# Mutating a nanobody against a Swt1-like HEPN protein

The target was the Swt1-like HEPN domain-containing protein from Anaerobacillus.

Target sequence: MNEKELEYMKSAYGMLYEIEVKLDRMIVANLTKKYGYTWLLQRYETKTALHTRISYFVRYPNTLPHFTEDQIKLLYKLPNIRNKIAHAVLIDESEYKQIEKCYRLVKRQPIRKRERKSLIS

Starting nanobody, numbered sequentially rather than by an antibody scheme: QVQLQESGGGLVQAGGSLRLSCAASGSTLSNSIMGWYRQAPGKEREFVAGIASELYTLYADSVKGRFTISRDNAKNTVYLQMNSLKPEDTAVYYCAVAINGEIPDDYIPPSEMEYWGQGTQVTVSS

All structures and outcomes were computed rather than measured, with each effect judged by comparing how predicted interfaces scored.

## 1. Aspartate at position 53

With aspartate in place of Ser53 in the binder's CDR2 loop, the variant ranked worse than the starting design. The serine had only grazed the target's Val58, yet the mutant could not be placed on the target with confidence. A negative charge may have been unwelcome near that nonpolar side chain and the target's acidic Glu69.

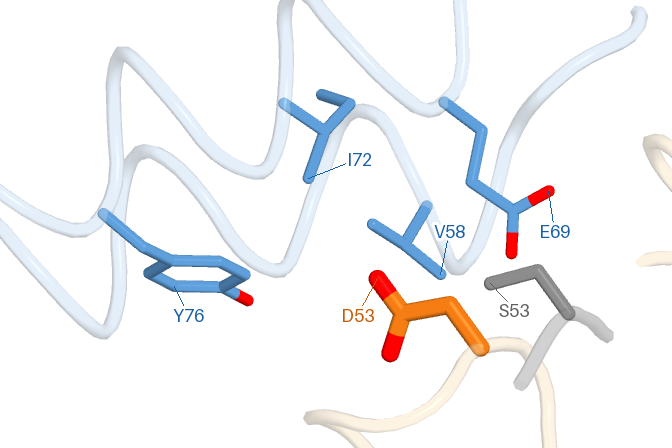
Aspartate (orange) in place of Ser53 (gray), with target residues Val58, Glu69, Ile72 and Tyr76 in blue. The close-ups each come from a single predicted structure, whose polar contacts are dashed; a bond that most other predictions lack is treated as absent in the text.

## 2. Valine at position 102

Valine in place of Glu102, in CDR3, lowered predicted affinity. The glutamate had formed a salt bridge with the target's Lys34, rested against its Tyr60 and hydrogen-bonded to its Thr63. A valine side chain can make neither polar interaction, which may explain why no reliable binding arrangement emerged.

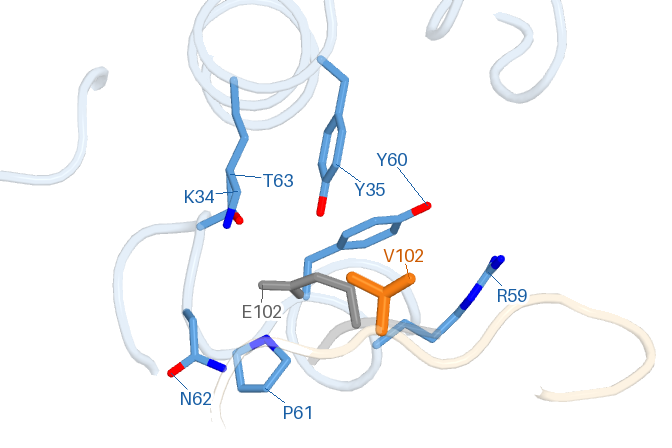
Valine in place of Glu102, overlaid on the earlier design's pose, with target residues including Lys34, Tyr60 and Thr63.

## 3. Arginine at position 52

Arginine in place of Ala52, in CDR2, left the ranking about level, so the starting design remained the incumbent. Alanine had touched the target's Val58. Arginine kept that contact, reached target Pro61 and hydrogen-bonded to the backbone of target Val58 and Arg59. The cost of confining a long, charged side chain may have cancelled these gains.

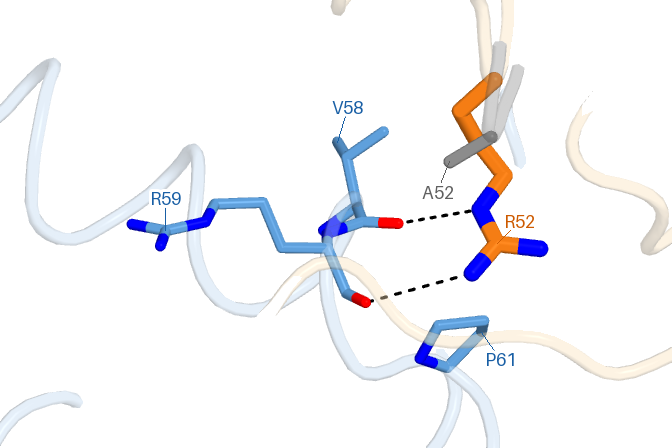
Arginine in place of Ala52, beside target Val58, Arg59 and Pro61.

## 4. Valine at position 56

The variant with valine in place of Tyr56, in CDR2, underperformed in silico. The tyrosine had lain against the target's Ser55, Val58 and Arg59, and without it the binder's placement became uncertain. Valine was probably too short to cover the same surface.

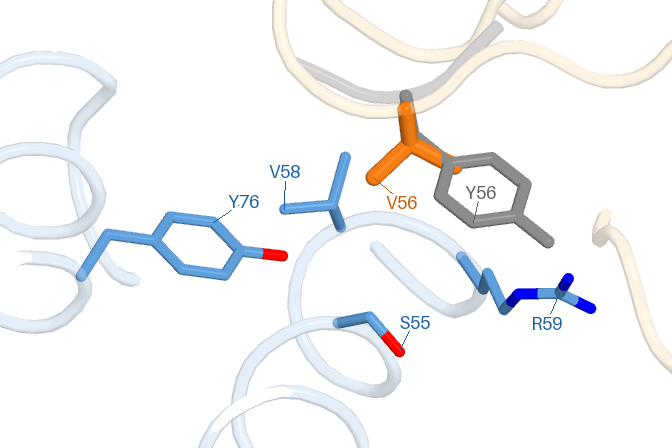
Valine in place of Tyr56, with target Ser55, Val58, Arg59 and Tyr76.

## 5. Tyrosine at position 55

Tyrosine in place of Leu55, also in CDR2, was inferior by the score. Leucine had nestled against the target's Ile72, Lys73 and Tyr76, whose side chains all offer nonpolar surface. The larger, hydroxyl-bearing ring may have been harder to accommodate in this design, but the predicted complex was too uncertain to show how.

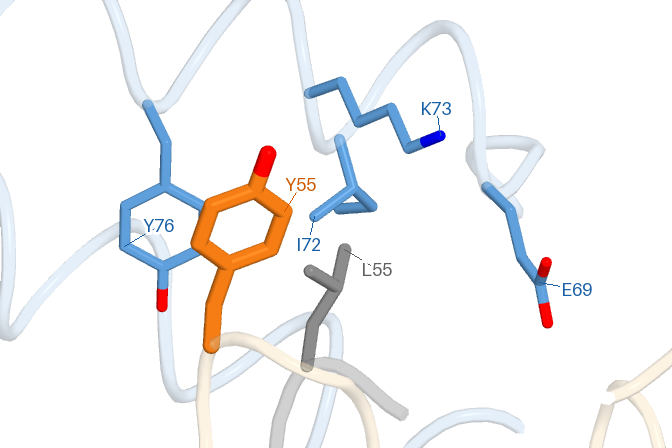
Tyrosine in place of Leu55, near target Glu69, Ile72, Lys73 and Tyr76.

## 6. Arginine at position 31

Arginine in place of Asn31, in CDR1, raised predicted affinity, and this variant became the incumbent. Asparagine had merely brushed the target's Pro61, Asn62 and His66, whereas arginine packed against His66. Its long chain and flat guanidinium group suit contact with a ring, which apparently outweighed the nearby positive charge of target Lys113.

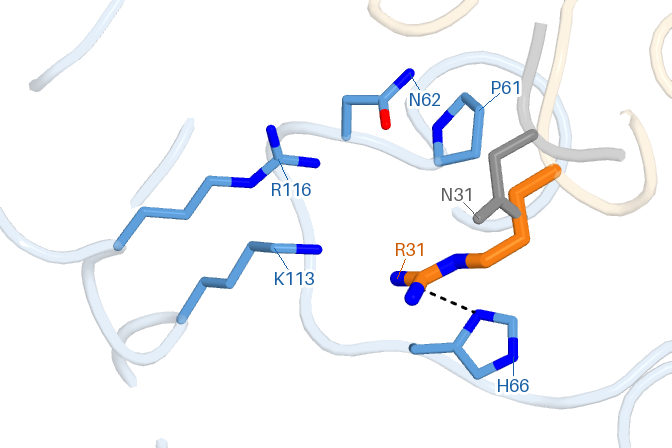
Arginine in place of Asn31, with target Pro61, Asn62, His66, Lys113 and Arg116.

## 7. Valine at position 101

Valine in place of Gly101, in CDR3, ranked about equal to the incumbent and was not kept. Glycine's backbone had hydrogen-bonded to the target's Asn62, while valine only skimmed that area. New hydrogen bonds joined binder Asn100 to target Asn62 and binder Glu102 to target Tyr35. These perhaps offset both the missing bond and packing lost by the binder's Ile33 and Ala52.

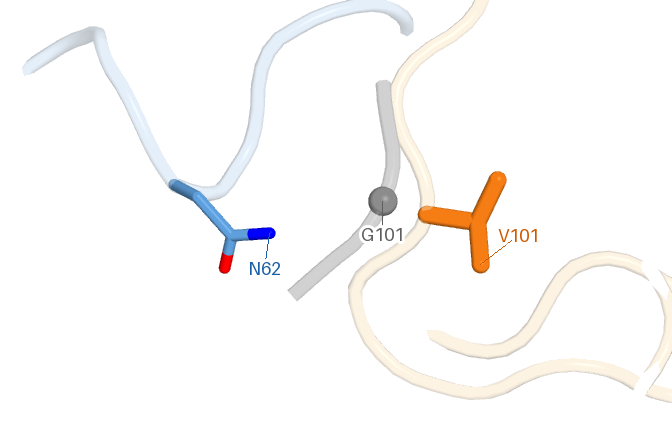
Valine in place of Gly101, beside target Asn62.

## 8. Valine at position 56, with Arg31

Valine in place of Tyr56, now tried alongside Arg31, again ranked worse. In the incumbent, tyrosine had packed against the target's Val58 and Arg59 and hydrogen-bonded to the latter. Valine retained only the Val58 contact, supporting the idea that this position needed enough length to reach both residues.

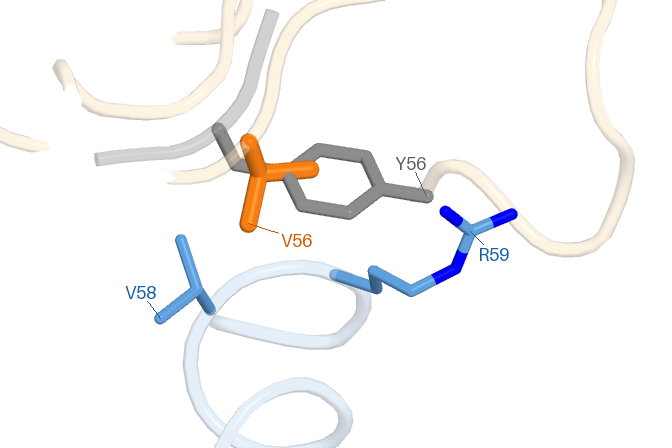
Valine in place of Tyr56, next to target Val58 and Arg59.

## 9. Methionine at position 32

Methionine in place of Ser32, in CDR1, made no appreciable difference to the score and was set aside. Neither residue touched the target consistently, so the added hydrophobic surface seemingly had no partner. Elsewhere, binder Leu55 lost its packing against target Lys73.

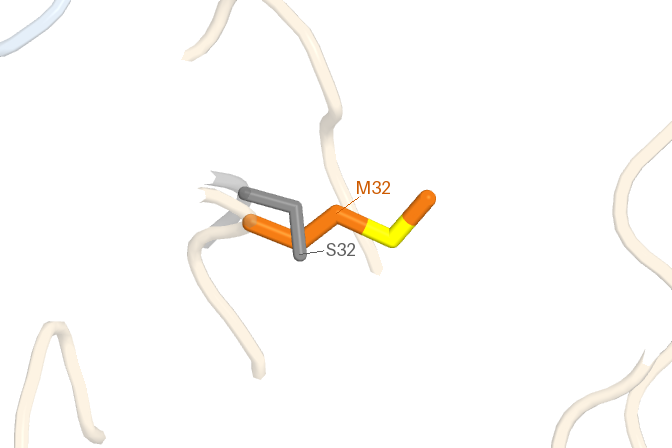
Methionine in place of Ser32, with no target residue close enough to draw.

## 10. Mutations at positions 31, 55, 56 and 104

This variant combined isoleucine in place of Arg31, arginine in place of Leu55, glycine in place of Tyr56 and aspartate in place of Pro104. It ranked far worse than the incumbent and yielded no trustworthy pose.

All the replaced residues had packed against the target: Arg31 on its His66, Leu55 around its Ile72, Tyr56 on its Val58 and Arg59, and CDR3's Pro104 on its Trp39 and Tyr60. Removing a ring and putting charges on largely nonpolar patches were plausible causes, but no single mutation could be blamed.

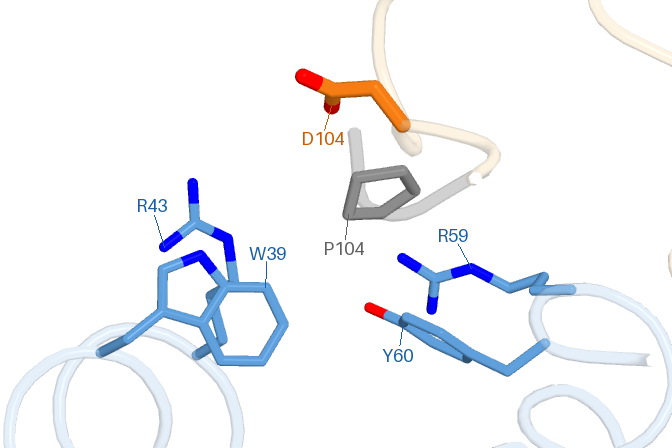
Aspartate in place of Pro104, overlaid on the earlier design's pose, with target Trp39, Arg43, Arg59 and Tyr60.

## 11. Tyrosine at position 55, with Arg31

Tyrosine in place of Leu55, retried alongside Arg31, left predicted affinity essentially unchanged and was not adopted. The ring kept leucine's contacts with target Ile72 and Tyr76 but not Lys73. The binder's Glu102 gained contacts while its Ile33 and Ala52 lost packing. Since the same mutation had underperformed in the starting design, its effect seemed to depend on the rest of the binder.

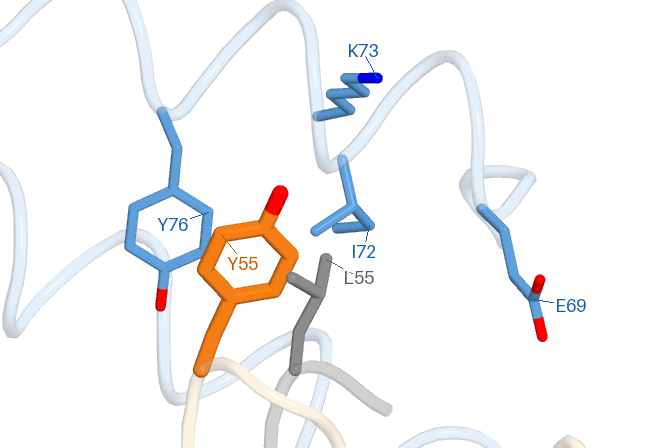
Tyrosine in place of Leu55, among target Glu69, Ile72, Lys73 and Tyr76.

## 12. Valine at position 103

With valine in place of Ile103, in CDR3, the ranking held steady and the incumbent stayed. Both residues hydrogen-bonded to the target's Arg59 through their backbone, and valine also packed against it. A mainly backbone contact would be expected to tolerate a slightly smaller side chain. A salt bridge between binder Glu54 and target Lys73 disappeared without evident cost.

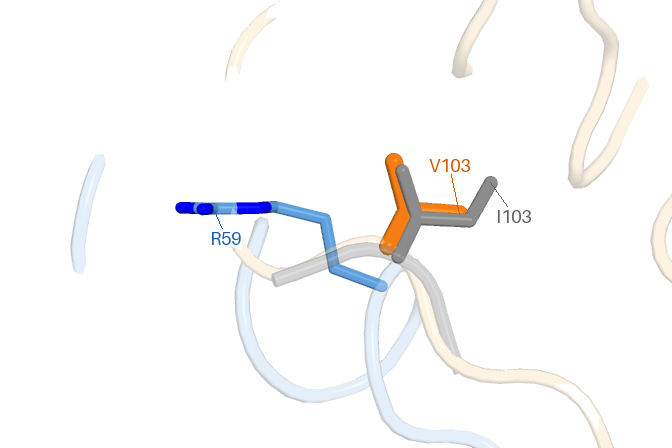
Valine in place of Ile103, beside target Arg59.

## 13. Aspartate at position 53, with Arg31

When aspartate in place of Ser53 was repeated alongside Arg31, predicted affinity fell sharply. Serine had made only glancing contact with the target's Val58 and Glu69, and aspartate again left the binder without a dependable placement. Repulsion from Glu69, or the cost of stripping water from a charged group, would fit both results.

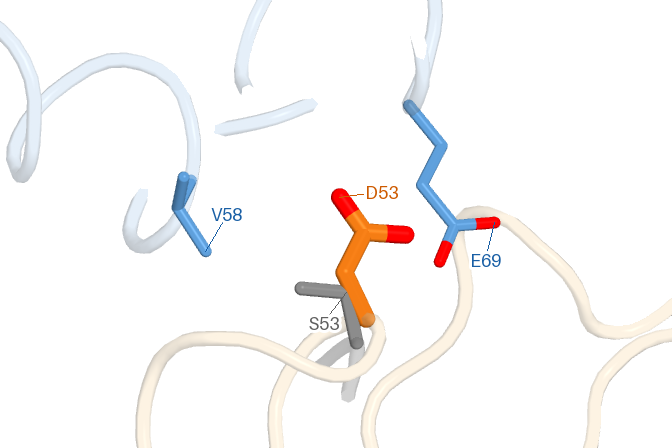
Aspartate in place of Ser53, near target Val58 and Glu69.

## 14. Mutations at positions 52, 53, 54 and 55

CDR2 received tyrosine in place of Ala52, phenylalanine in place of Ser53, serine in place of Glu54 and phenylalanine in place of Leu55. The modelled interface improved greatly, and all four mutations passed into the new incumbent.

Tyr52 extended alanine's contact with target Val58 to Pro61. Phe53 packed against target Thr68, Glu69 and Ile72, where serine had hardly made contact. Ser54 gave up a salt bridge to target Lys73, but replaced an unfavorable pairing with the negative Glu69 by side-chain and backbone hydrogen bonds to it. Phe55 lay against target Glu69, Lys73 and Tyr76, no longer against Ile72.

Broader aromatic coverage and relief of repulsion probably outweighed losses elsewhere, including hydrogen bonds to target Arg59. Because the mutations came together, their individual shares were unknown.

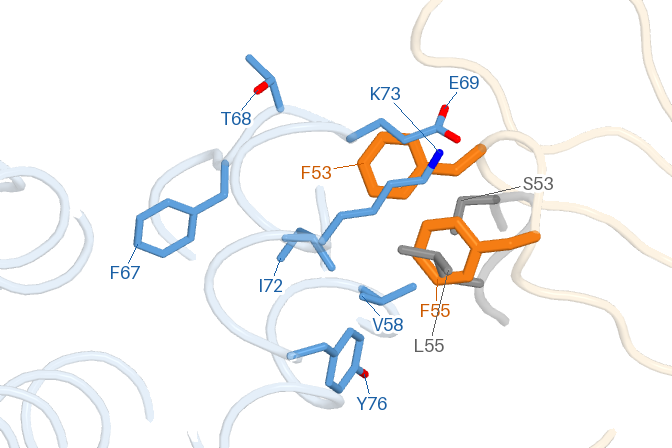
Phenylalanines in place of Leu55 and Ser53, with target residues including Thr68, Glu69, Ile72, Lys73 and Tyr76.

## 15. Mutations at positions 56, 101, 102 and 104

This variant carried phenylalanine in place of Tyr56, aspartate in place of Gly101, alanine in place of Glu102 and asparagine in place of Pro104. It was far inferior to the incumbent by the score.

Phe56 preserved tyrosine's packing, but the binder shifted on the target. Asp101 took over much of Glu102's site around target Tyr60, Asn62 and Thr63, without the salt bridge to Lys34. Ala102 replaced binder Ile103 as the backbone partner of target Arg59, and Asn104 lost proline's hold on target Arg59 and Tyr60. CDR3 appeared to have slipped by a residue, though the responsible mutation could not be singled out.

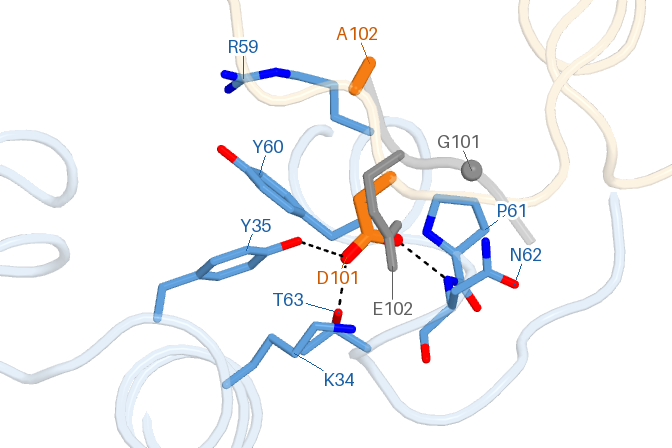
Alanine in place of Glu102 and aspartate in place of Gly101, with target Lys34, Tyr35 and Arg59 through Thr63.

## 16. Aspartate at position 102

The variant with aspartate in place of Glu102 outperformed the incumbent in silico and replaced it. The shorter acid lost the salt bridge to target Lys34 but gained a hydrogen bond to target Tyr35. It still packed against the target's Tyr60 and bonded to the Thr63 side chain and the backbone of Asn62 and Thr63. Together with the valine result, this suggested that a well-seated hydrogen-bond acceptor mattered more here than the salt bridge.

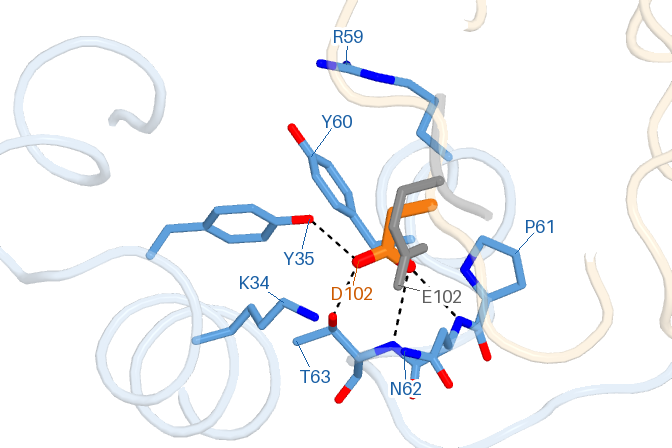
Aspartate in place of Glu102, with target residues including Lys34, Tyr35, Tyr60, Asn62 and Thr63.

## 17. Arginine at position 52, with the revised CDR2

With arginine in place of Tyr52, the modelled interface deteriorated greatly. Arginine still packed against target Val58 and Pro61 and added a hydrogen bond to the Val58 backbone. However, the binder's neighboring Phe53 lost contact with target Thr68 and Ile72. Arginine had earlier matched alanine, so the drop probably reflected the loss of something tyrosine supplied, perhaps support for the position of Phe53.

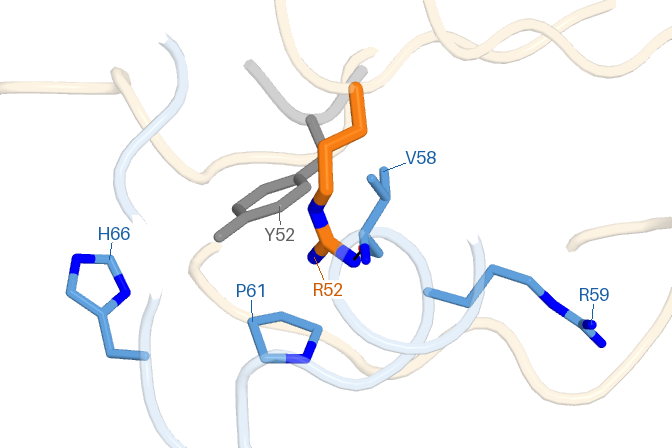
Arginine in place of Tyr52, near target Val58, Arg59, Pro61 and His66.

## 18. Leucine at position 56

Leucine in place of Tyr56 ranked on a par with the incumbent and was not carried forward. Unlike valine, it maintained packing against both Val58 and Arg59 of the target. CDR3 meanwhile gained polar contacts with target Arg59 and lost a backbone bond to target Asn62. Reach therefore seemed more important at position 56 than an aromatic ring.

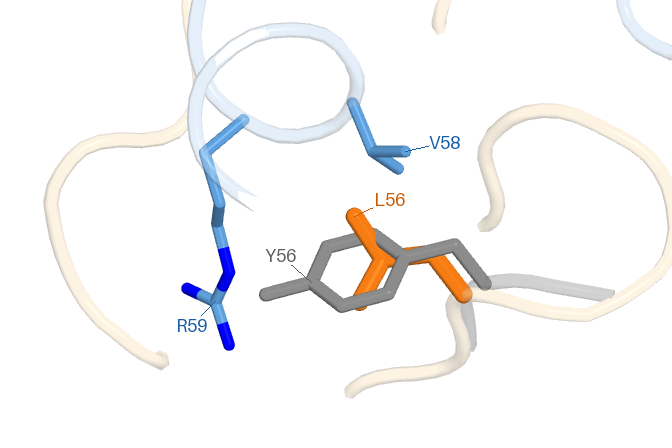
Leucine in place of Tyr56, beside target Val58 and Arg59.

## The resulting design and what the target favored

The best design was variant 16, which ranked far better than the start and had a confidently predicted interface. Its new residues were Arg31, Tyr52, Phe53, Ser54, Phe55 and Asp102.

Final sequence: QVQLQESGGGLVQAGGSLRLSCAASGSTLSRSIMGWYRQAPGKEREFVAGIYFSFYTLYADSVKGRFTISRDNAKNTVYLQMNSLKPEDTAVYYCAVAINGDIPDDYIPPSEMEYWGQGTQVTVSS

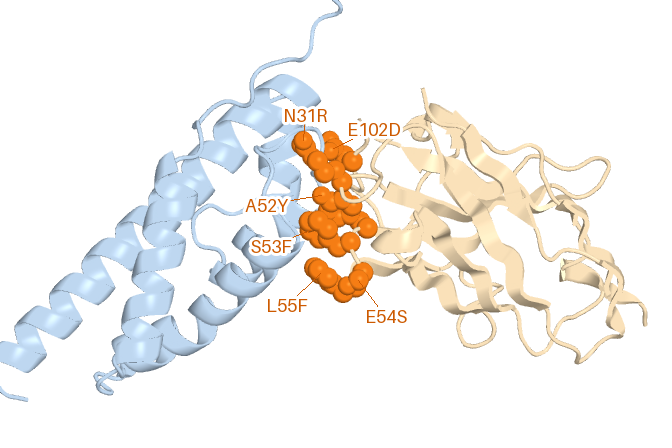
The whole final complex, with the target pale blue, the binder pale orange and side chains that differ from the start as orange spheres.

The predictions favored an aromatic CDR2 spread over the target's Val58, Pro61, Thr68, Glu69 and Ile72. Rings at binder positions 52, 53 and 55 were favored as a group with a small, neutral hydrogen-bonding residue at 54. Position 56 called for enough nonpolar length to span target Val58 and Arg59, which either tyrosine or leucine supplied. In CDR1, arginine at 31 was preferred against target His66 despite positive charge nearby.

In CDR3, the predictions favored a short acid at 102, hydrogen-bonded to target Tyr35, Asn62 and Thr63. Around it, the backbones of binder residues 100, 101 and 103 held target Asn62 and Arg59, with valine tolerated at 101 or 103, while binder Pro104 rested on target Tyr60.

The mutations to avoid, by these predictions, were aspartate at 53, valine at 56 or 102, arginine in place of the ring at 52, and combinations that removed several packing residues or shifted CDR3 along its backbone partners.